The target was a glutaredoxin-like protein from Lachancea, with the sequence: MLFIRRFHAASALANYAHVNLTLFSKANCGLCDKAKGVLSQVLAEKPYADIGVKIIDIDEPQNKEWWTKYCLDVPVLHIENTKNPGSLSKIFHKLDVDQVKHQVQDSQ

The starting binder was a nanobody, numbered here sequentially along its chain: EVQLVESGGGVVQPGGSLRLSCAASGFAVILWDMSWVRQAPGKGPEWVSSIKASGGRTLYADSVKGRFTISRDNSKNTLYLQMNSLRPEDTALYYCAKENDDTGALEYSSQGTLVTVSS

In silico complex, binder last:
């Protein structure tokens, strides 16, 4: 007889393919470069490897609304689970590997 | 440790095609602006093509527009340069490079991959 524990957001079966990360960045931004390094480290680890990632350069003409919102704050990371509406969380200015992982996990 | 390893070079006749690959380790290629640069014998470095992290927009030197296509594959962490309609003036050592967001400087391997287009 197969016994199955109640479902839990246990990391053993989790992947985060429904999580999207959006990093708001700009040119000439050392903290933005470091933030990308942090994201690279997170994405190198399972179960985080399947997370969707997008970069928005706020200086590009099509991104003027984001410039207005974040020009003094970049880098800004949005973390959102497409299966959990209202799960948006944000990290400003300086990213840390454990902080990003925590917010991804909490988006469940 | 950031590493970039180029491959796919070779000898080809004018009008031929080659696809260059740049396998990256130590960073995720999709997060940075990435470029191809070439150096012909006896000449300085020449920028060829870039792909932007934001929106994936591609940029090309006038000398290669319409003939070369830059792309990347996140699942393989690899940058590509598809080179069509090759000409003798495309003969060069080709390097891929990661752009440093702080300085704008290109960071690349010293090895490259050689493309020779012989008429």
């Amino acid at each position: 007889m197969l016994f199955i524990r109640r479902f839990h957001a246990a990391s053993a079966l989790a992947n985060y393919a429904h999580v999207n990360l959006t990093l708001f960045s700009k040119a000439n931004c050392g903290l933005c470069d470091k933030a990308k390094g942090v994201l690279s480290q997170v994405l190198a680890e399972k179960p985080y490897a399947d997370i969707g990632v997008k970069i928005i350069d706020i200086d590009e003409p099509q991104n003027k609304e984001w410039w207005t919102k974040y020009c003094l704050d970049v880098p800004v990371l949005h973390i959102e689970n497409t299966k959990n509406p209202g799960s948006l969380s944000k990290i400003f200015h300086k990213l840390d590997v454990d902080q990003v992982k925590h917010q991804v996990q909490d988006s469940q | 440790e950031v590493q970039l390893v180029e491959s796919g070079g070779g000898v080809v006749q004018p009008g031929g095609s080659l696809r260059l690959s740049c396998a990256a380790s130590g960073f995720a290629v999709i997060l940075w602006d990435m470029s191809w640069v070439r150096q012909a014998p006896g000449k300085g470095p020449e920028w060829v093509s870039s792909i932007k992290a934001s929106g994936g927009r591609t940029l090309y030197a006038d000398s290669v527009k319409g003939r070369f296509t830059i792309s990347r594959d996140n699942s393989k962490n690899t940058l590509y340069l598809q080179m069509n309609s090759l000409r003798p003036e495309d003969t060069a050592l080709y390097y891929c490079a990661k752009e440093n967001d702080d300085t704008g400087a290109l960071e690349y391997s010293s090895q490259g991959t050689l493309v020779t287009v012989s008429s």

All structures and binding outcomes described below were predicted by computer, not measured.

The first variant, Trp32His + Asn100Lys, used the starting nanobody as its template. Trp32 had hydrogen-bonded to target Asp33 and lain against target Lys36 and Gly37, while Asn100 only grazed that aspartate. Computed binding went down sharply, and the template was kept. The variant could not be placed reliably on the target, so its contacts were unknown. Histidine may have been too small to cover the same stretch of helix, although the lysine could also have been responsible.

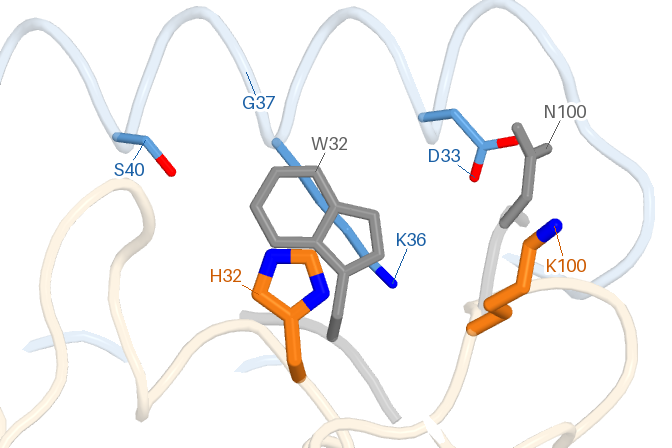
Trp32His + Asn100Lys, with old side chains in gray, new ones in orange, and target Asp33, Lys36, Gly37 and Ser40 in blue. In every panel, a dashed line is a polar contact in that particular model; the text counts only contacts that most of the models share.

Trp32Tyr + Asp101Leu replaced the same tryptophan together with a well-connected aspartate. Asp101 had formed a salt bridge with target Lys36 and backbone hydrogen bonds to target Asn28, Cys29 and Asp33. The pair was predicted to be harmful, and no dependable binding geometry emerged. Leucine cannot form a salt bridge and tyrosine offers a smaller ring than tryptophan, so either loss might have mattered.

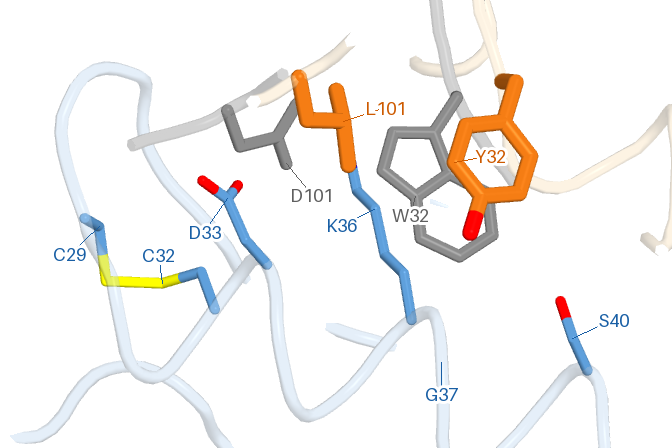
Trp32Tyr + Asp101Leu beside target Cys29, Asp33, Lys36 and Gly37.

Next came Ser54Asn + Asp102Gly. Ser54 had sat against a target strand, hydrogen-bonding to its backbone at Ile55 and Asp57 and also to target Glu60, while Asp102 had rested on target Gly30. Computed binding fell steeply, leaving the arrangement of the complex uncertain. Asparagine may have failed to reproduce the short reach of the serine hydroxyl, or glycine may have loosened its loop.

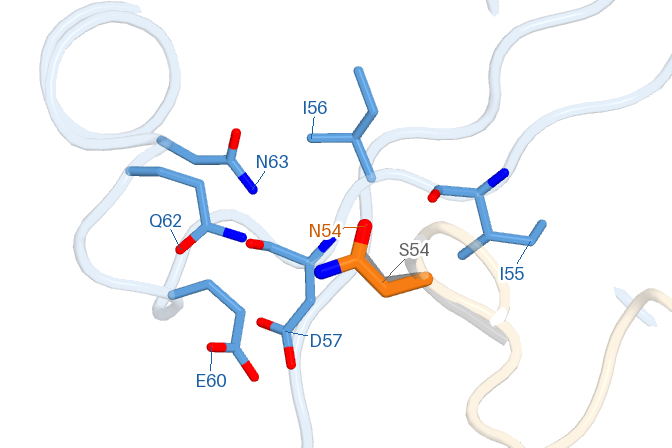
Ser54Asn near target Ile55, Ile56, Asp57 and Glu60.

In Trp32Tyr + Asp102Glu, the residues replaced had both touched the target helix, the tryptophan at Asp33, Lys36 and Gly37 and the aspartate at Gly30. The prediction was that this combination was harmful. It gave no trustworthy contacts to inspect, but keeping an aromatic ring and a negative charge was apparently not enough to preserve the fit.

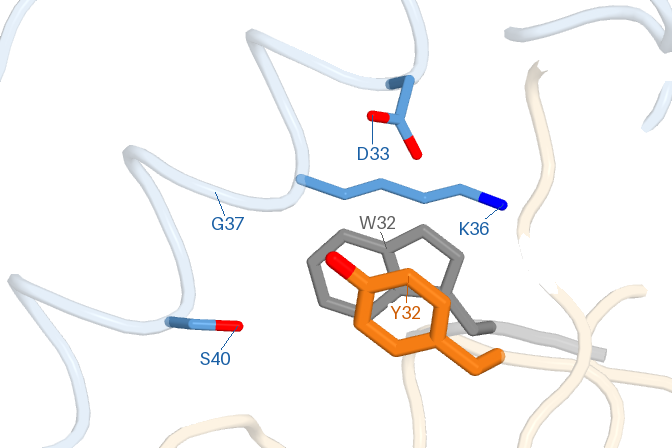
Trp32Tyr with target Asp33, Lys36, Gly37 and Ser40.

Ala28Val + Ser54Thr introduced two side chains that branch close to the backbone. Ala28 had touched target Ser40 and made a backbone hydrogen bond to it, and Ser54 had bonded to the target strand. Computed binding went down, with no clear placement of the nanobody. Extra bulk beside either set of hydrogen bonds could have disturbed their geometry.

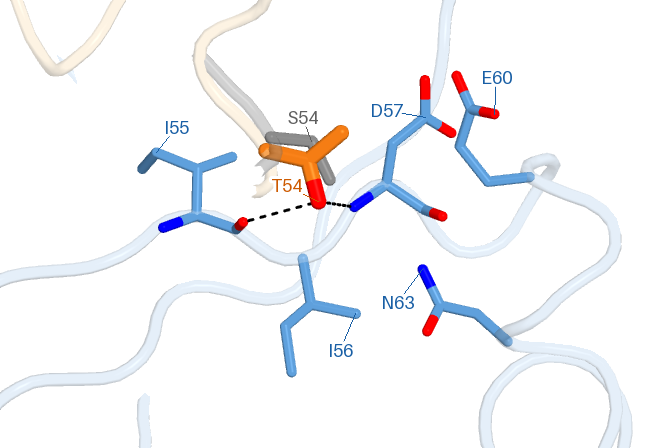
Ser54Thr alongside target Ile55, Ile56, Asp57 and Glu60.

Phe27Tyr + Asp101His altered a residue that only brushed target Ser40 and the aspartate that paired with target Lys36. It was predicted to be very harmful, and its bound position was unresolved. As with leucine at 101, removing the negative charge was a plausible cause, though the effect of Tyr27 could not be separated.

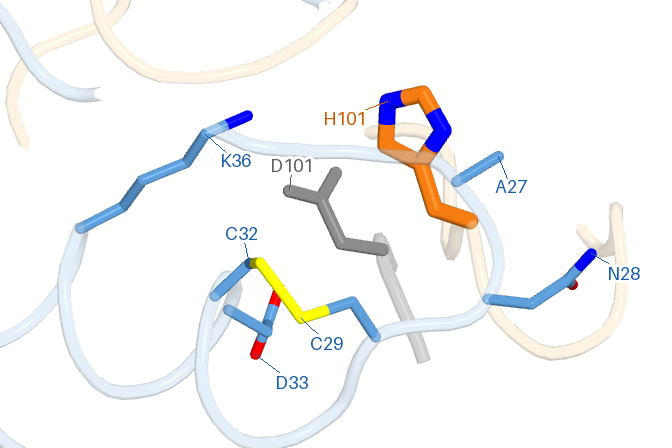
Asp101His, superimposed on the template's pose, with target Asn28, Cys29, Asp33 and Lys36.

Ala28Lys + Asp101Glu lengthened the side chains that had met target Ser40 and Lys36, respectively. Computed binding went up, and this variant became the template. Lys28 kept the Ser40 contacts and also reached target Leu43. Glu101 retained the salt bridge and backbone hydrogen bonds, added a hydrogen bond to target Ser25 and contact with target Lys26, and no longer held its charge close to target Asp33. Elsewhere, binder Ile30 met target Val53, and binder Asp102 hydrogen-bonded to the backbone of target Gly30. Broader packing and reduced repulsion were likely explanations, but neither replacement could be credited alone.

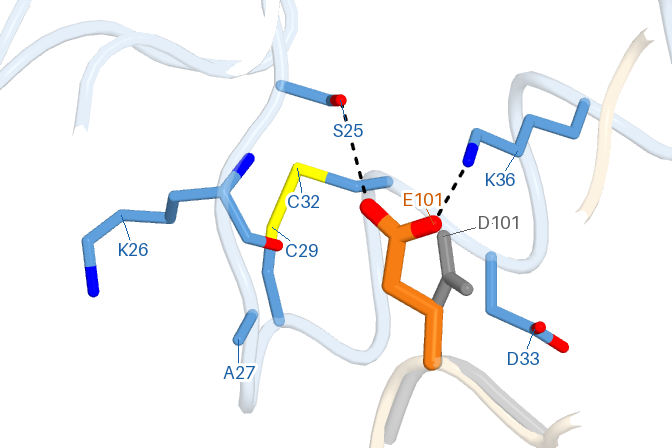
Asp101Glu among target Ser25, Lys26, Cys29, Asp33 and Lys36.

On this template, Lys28Thr + Trp32Tyr replaced the lysine lying against target Ser40 and Leu43 and the tryptophan covering target Lys36 and Gly37. A large drop in computed binding followed, and the complex could not be modelled with confidence. Threonine was probably too short to reach Leu43, and tyrosine at 32 again accompanied a loss.

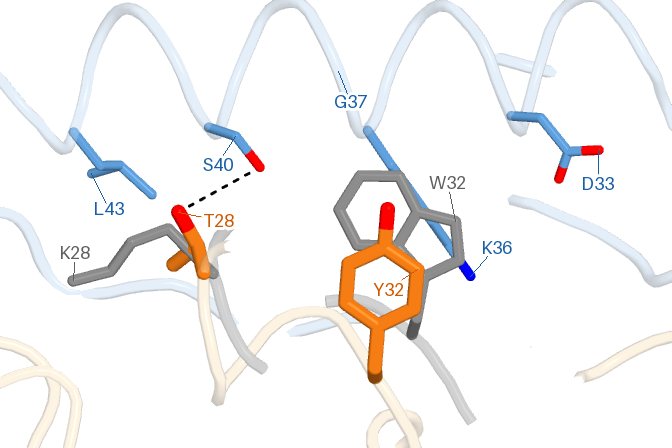
Lys28Thr + Trp32Tyr near target Asp33, Lys36, Ser40 and Leu43.

Ser54Phe + Asn100Arg changed the serine bonded to the target strand and the asparagine that skimmed target Asp33. These replacements were predicted to be strongly harmful. No reliable structure showed why, but phenylalanine lacks a hydroxyl and needs far more room than serine. Any attraction between the arginine and target Asp33 evidently did not compensate.

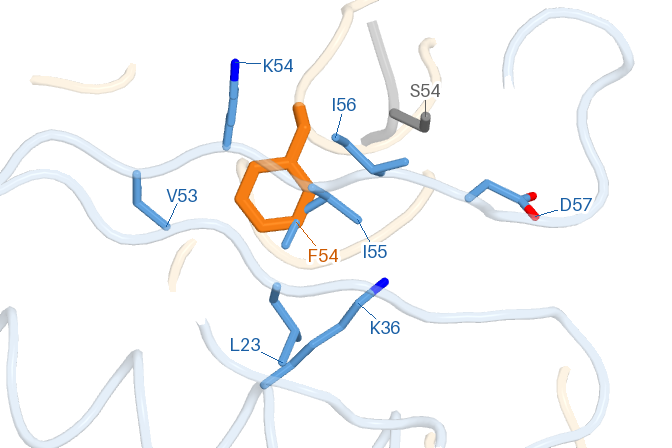
Ser54Phe, overlaid on the template's pose, with target Leu23, Val53, Ile55 and Asp57.

In Trp32Gln + Ala53Trp, one tryptophan was removed from its place on the target helix and another replaced an alanine that had touched target Ile55. Computed binding went down. Gln32 made only glancing contact with target Lys36 and Ser40, whereas Trp53 pressed against target Leu23, Cys32, Lys36 and Ile55. The nanobody shifted: its Lys28 and Leu31 left target Ser40, its Lys28 bonded to the backbone of target Ala49, and its Ile30 met target Lys54 and Ile55. The new contacts seemingly did not repay the weakened hold on the helix.

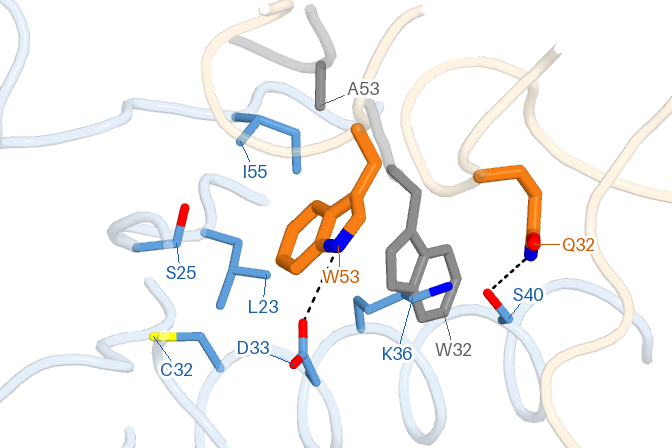
Trp32Gln + Ala53Trp with target Leu23, Cys32, Lys36, Ser40 and Ile55.

Leu31Phe + Glu99Asp came next. Leu31 had nestled between the target's helix (Lys36, Leu39, Ser40) and strand (Val53, Ile55), with a backbone hydrogen bond to Lys36, while Glu99 had no consistent contact. The predicted effect was severely harmful, and no convincing complex was obtained. A rigid phenyl ring may have been too large for a hollow that accommodated leucine.

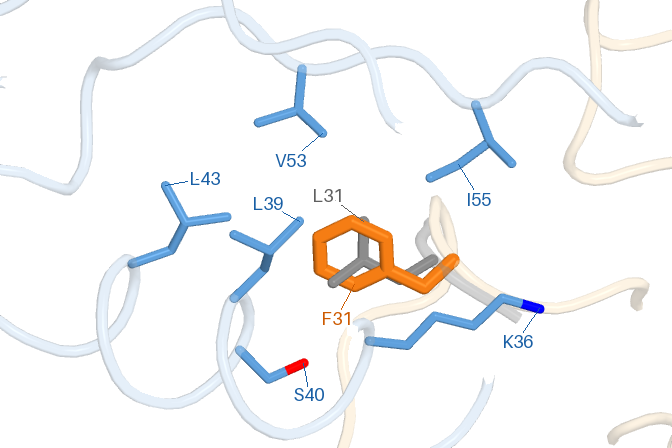
Leu31Phe amid target Lys36, Leu39, Ser40, Val53 and Ile55.

Leu31Phe + Asp102Asn combined the same leucine replacement with neutralization of the aspartate that had bonded to target Gly30. Again computed binding went far down, and the binding geometry was uncertain. Two large losses sharing Phe31 cast suspicion on that residue, although it was not tested alone.

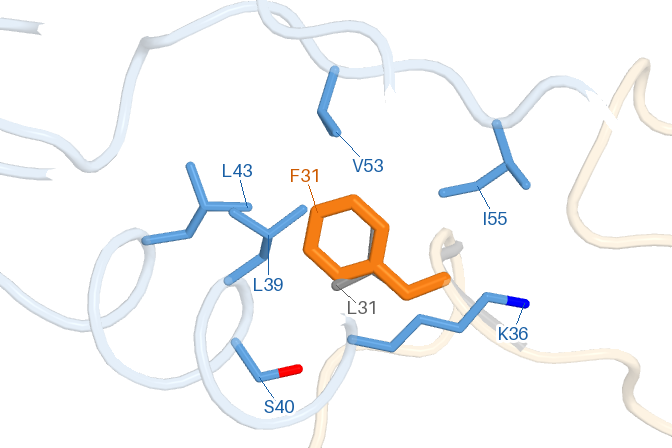
Leu31Phe, placed in the template's pose, with target Leu39, Leu43, Val53 and Ile55.

Asn100Tyr + Asp102Glu replaced the asparagine at the fringe of target Asp33 and the aspartate on target Gly30. This pair was predicted to be helpful and was carried forward in the template. Tyr100 lay against target Asp33, while Glu102 stayed on Gly30 and made a backbone hydrogen bond to Asp33, despite bringing like charges together. Binder Trp32 traded its hydrogen bond to that aspartate for packing and left target Gly37, and binder Ile30 left target Val53. Closer enclosure of Asp33 may have outweighed those losses. The result also suggested that tyrosine had been the liability in Trp32Tyr + Asp102Glu.

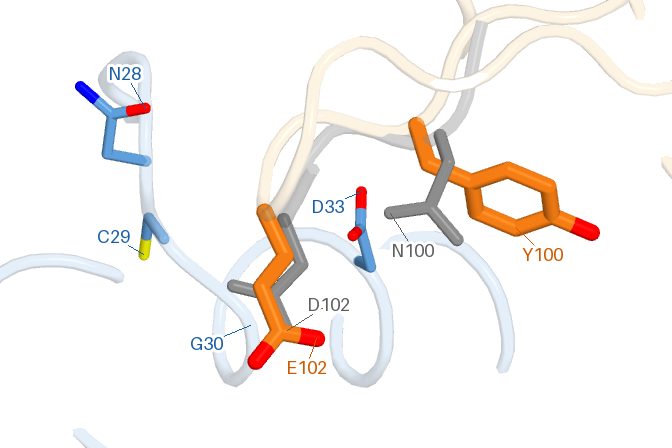
Asn100Tyr + Asp102Glu beside target Asn28, Cys29, Gly30 and Asp33.

Asp33Asn + Gly56Asp changed the nanobody's own Asp33 and Gly56, neither of which had made lasting contact with the target. Computed binding rose, and both replacements joined the template. Neither new residue made steady contact either, so the interface contacts did not explain the gain.

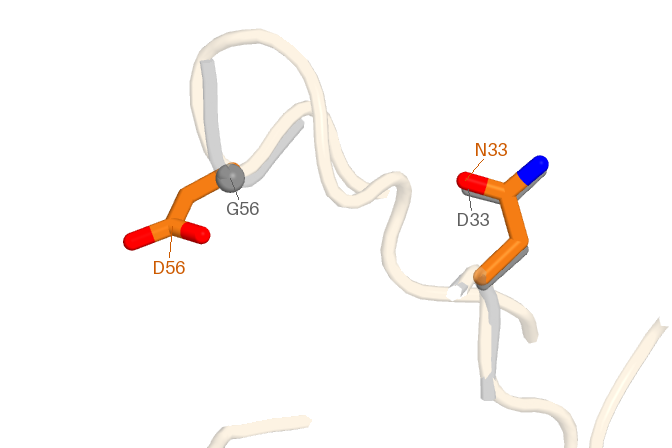
The binder replacements Asp33Asn + Gly56Asp, with no target residue near enough to be drawn.

Lys28Pro + Trp32Tyr revisited the lysine on target Ser40 and Leu43 and the tryptophan, which now lay on target Asp33 and Lys36. The variant was predicted to be harmful and was set aside. Pro28 still touched Ser40 but lost the hydrogen bond and the Leu43 contact, and Tyr32 kept only Lys36, although binder Glu101 gained packing against target Cys32 and Lys36. Proline has no backbone NH to donate, and both new side chains were smaller, which probably reduced the grip on the helix.

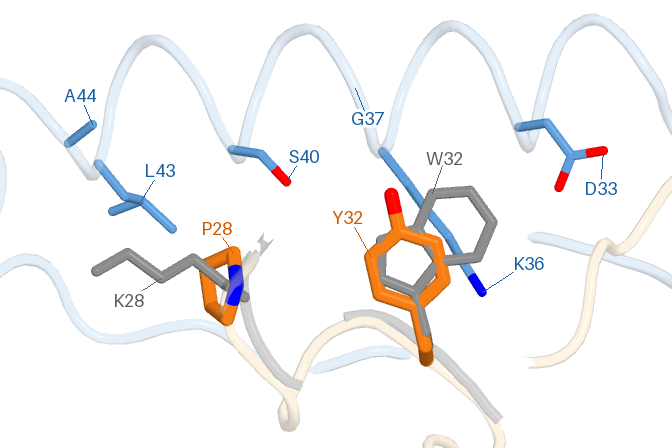
Lys28Pro + Trp32Tyr along target Asp33, Lys36, Ser40 and Leu43.

Tyr100Asn + Glu102Tyr replaced the tyrosine resting on target Asp33 and the glutamate that contacted target Gly30 and Asp33. Computed binding went down greatly. Asn100 had no stable contact, and Tyr102 lay against target Asn28 and Gly30. Binder Glu101 lost its backbone hydrogen bond to target Asp33, while binder Trp32 went back from packing against that residue to hydrogen-bonding with it. A ring at 102 apparently could not make up for the contacts lost around the aspartate.

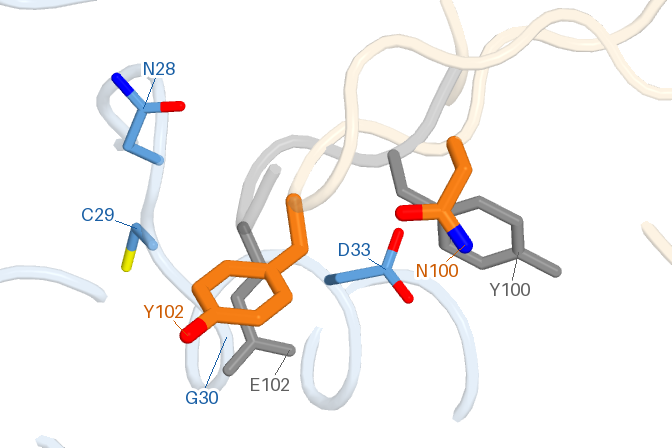
Tyr100Asn + Glu102Tyr near target Asn28, Cys29, Gly30 and Asp33.

The best design was therefore the template carrying Ala28Lys + Asp33Asn + Gly56Asp + Asn100Tyr + Asp101Glu + Asp102Glu. Its computed binding was far above that of the starting nanobody, and its interface was modelled with confidence.

Its sequence was: EVQLVESGGGVVQPGGSLRLSCAASGFKVILWNMSWVRQAPGKGPEWVSSIKASGDRTLYADSVKGRFTISRDNSKNTLYLQMNSLRPEDTALYYCAKEYEETGALEYSSQGTLVTVSS

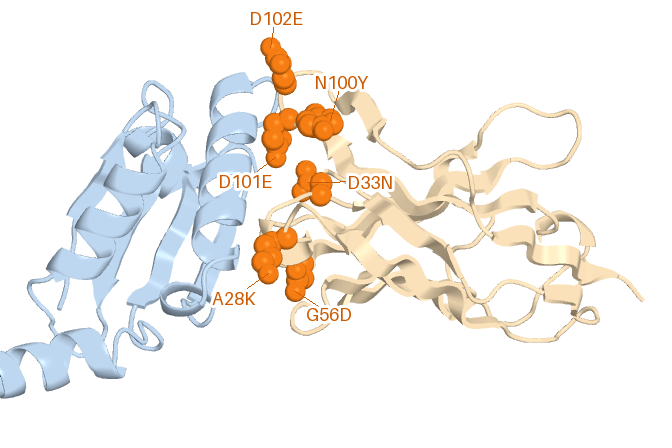
The whole final complex, with the target in pale blue, the binder in pale orange, and side chains that differ from the start as orange spheres.

Taken together, the predictions favored a binder that covered the target helix from Gly30 to Leu43 while holding the neighboring strand. Along the helix, they favored a long side chain at binder position 28, where lysine reached target Leu43, leucine at 31 in the largely hydrophobic hollow, and tryptophan at 32 over target Asp33 and Lys36. At the strand, the small binder residues Ala53 and Ser54 supplied close packing and hydrogen bonds to the target backbone, and binder Arg57 formed a salt bridge with target Glu60. Around target Asp33, the preferred binder loop had an aromatic ring at 100 and glutamates at 101 and 102, both making backbone hydrogen bonds and the first pairing with target Lys36. Binder Asn33 and Asp56 were favored as a pair, without steady contacts.

Because every replacement was tested with a partner, the individual preferences remained inferences. Within that limit, the predictions argued against smaller residues at 32, phenylalanine at 31, added bulk at 53 or 54, valine, threonine or proline at 28, positive charge at 100, and removal of the acidic side chain at 101 or 102.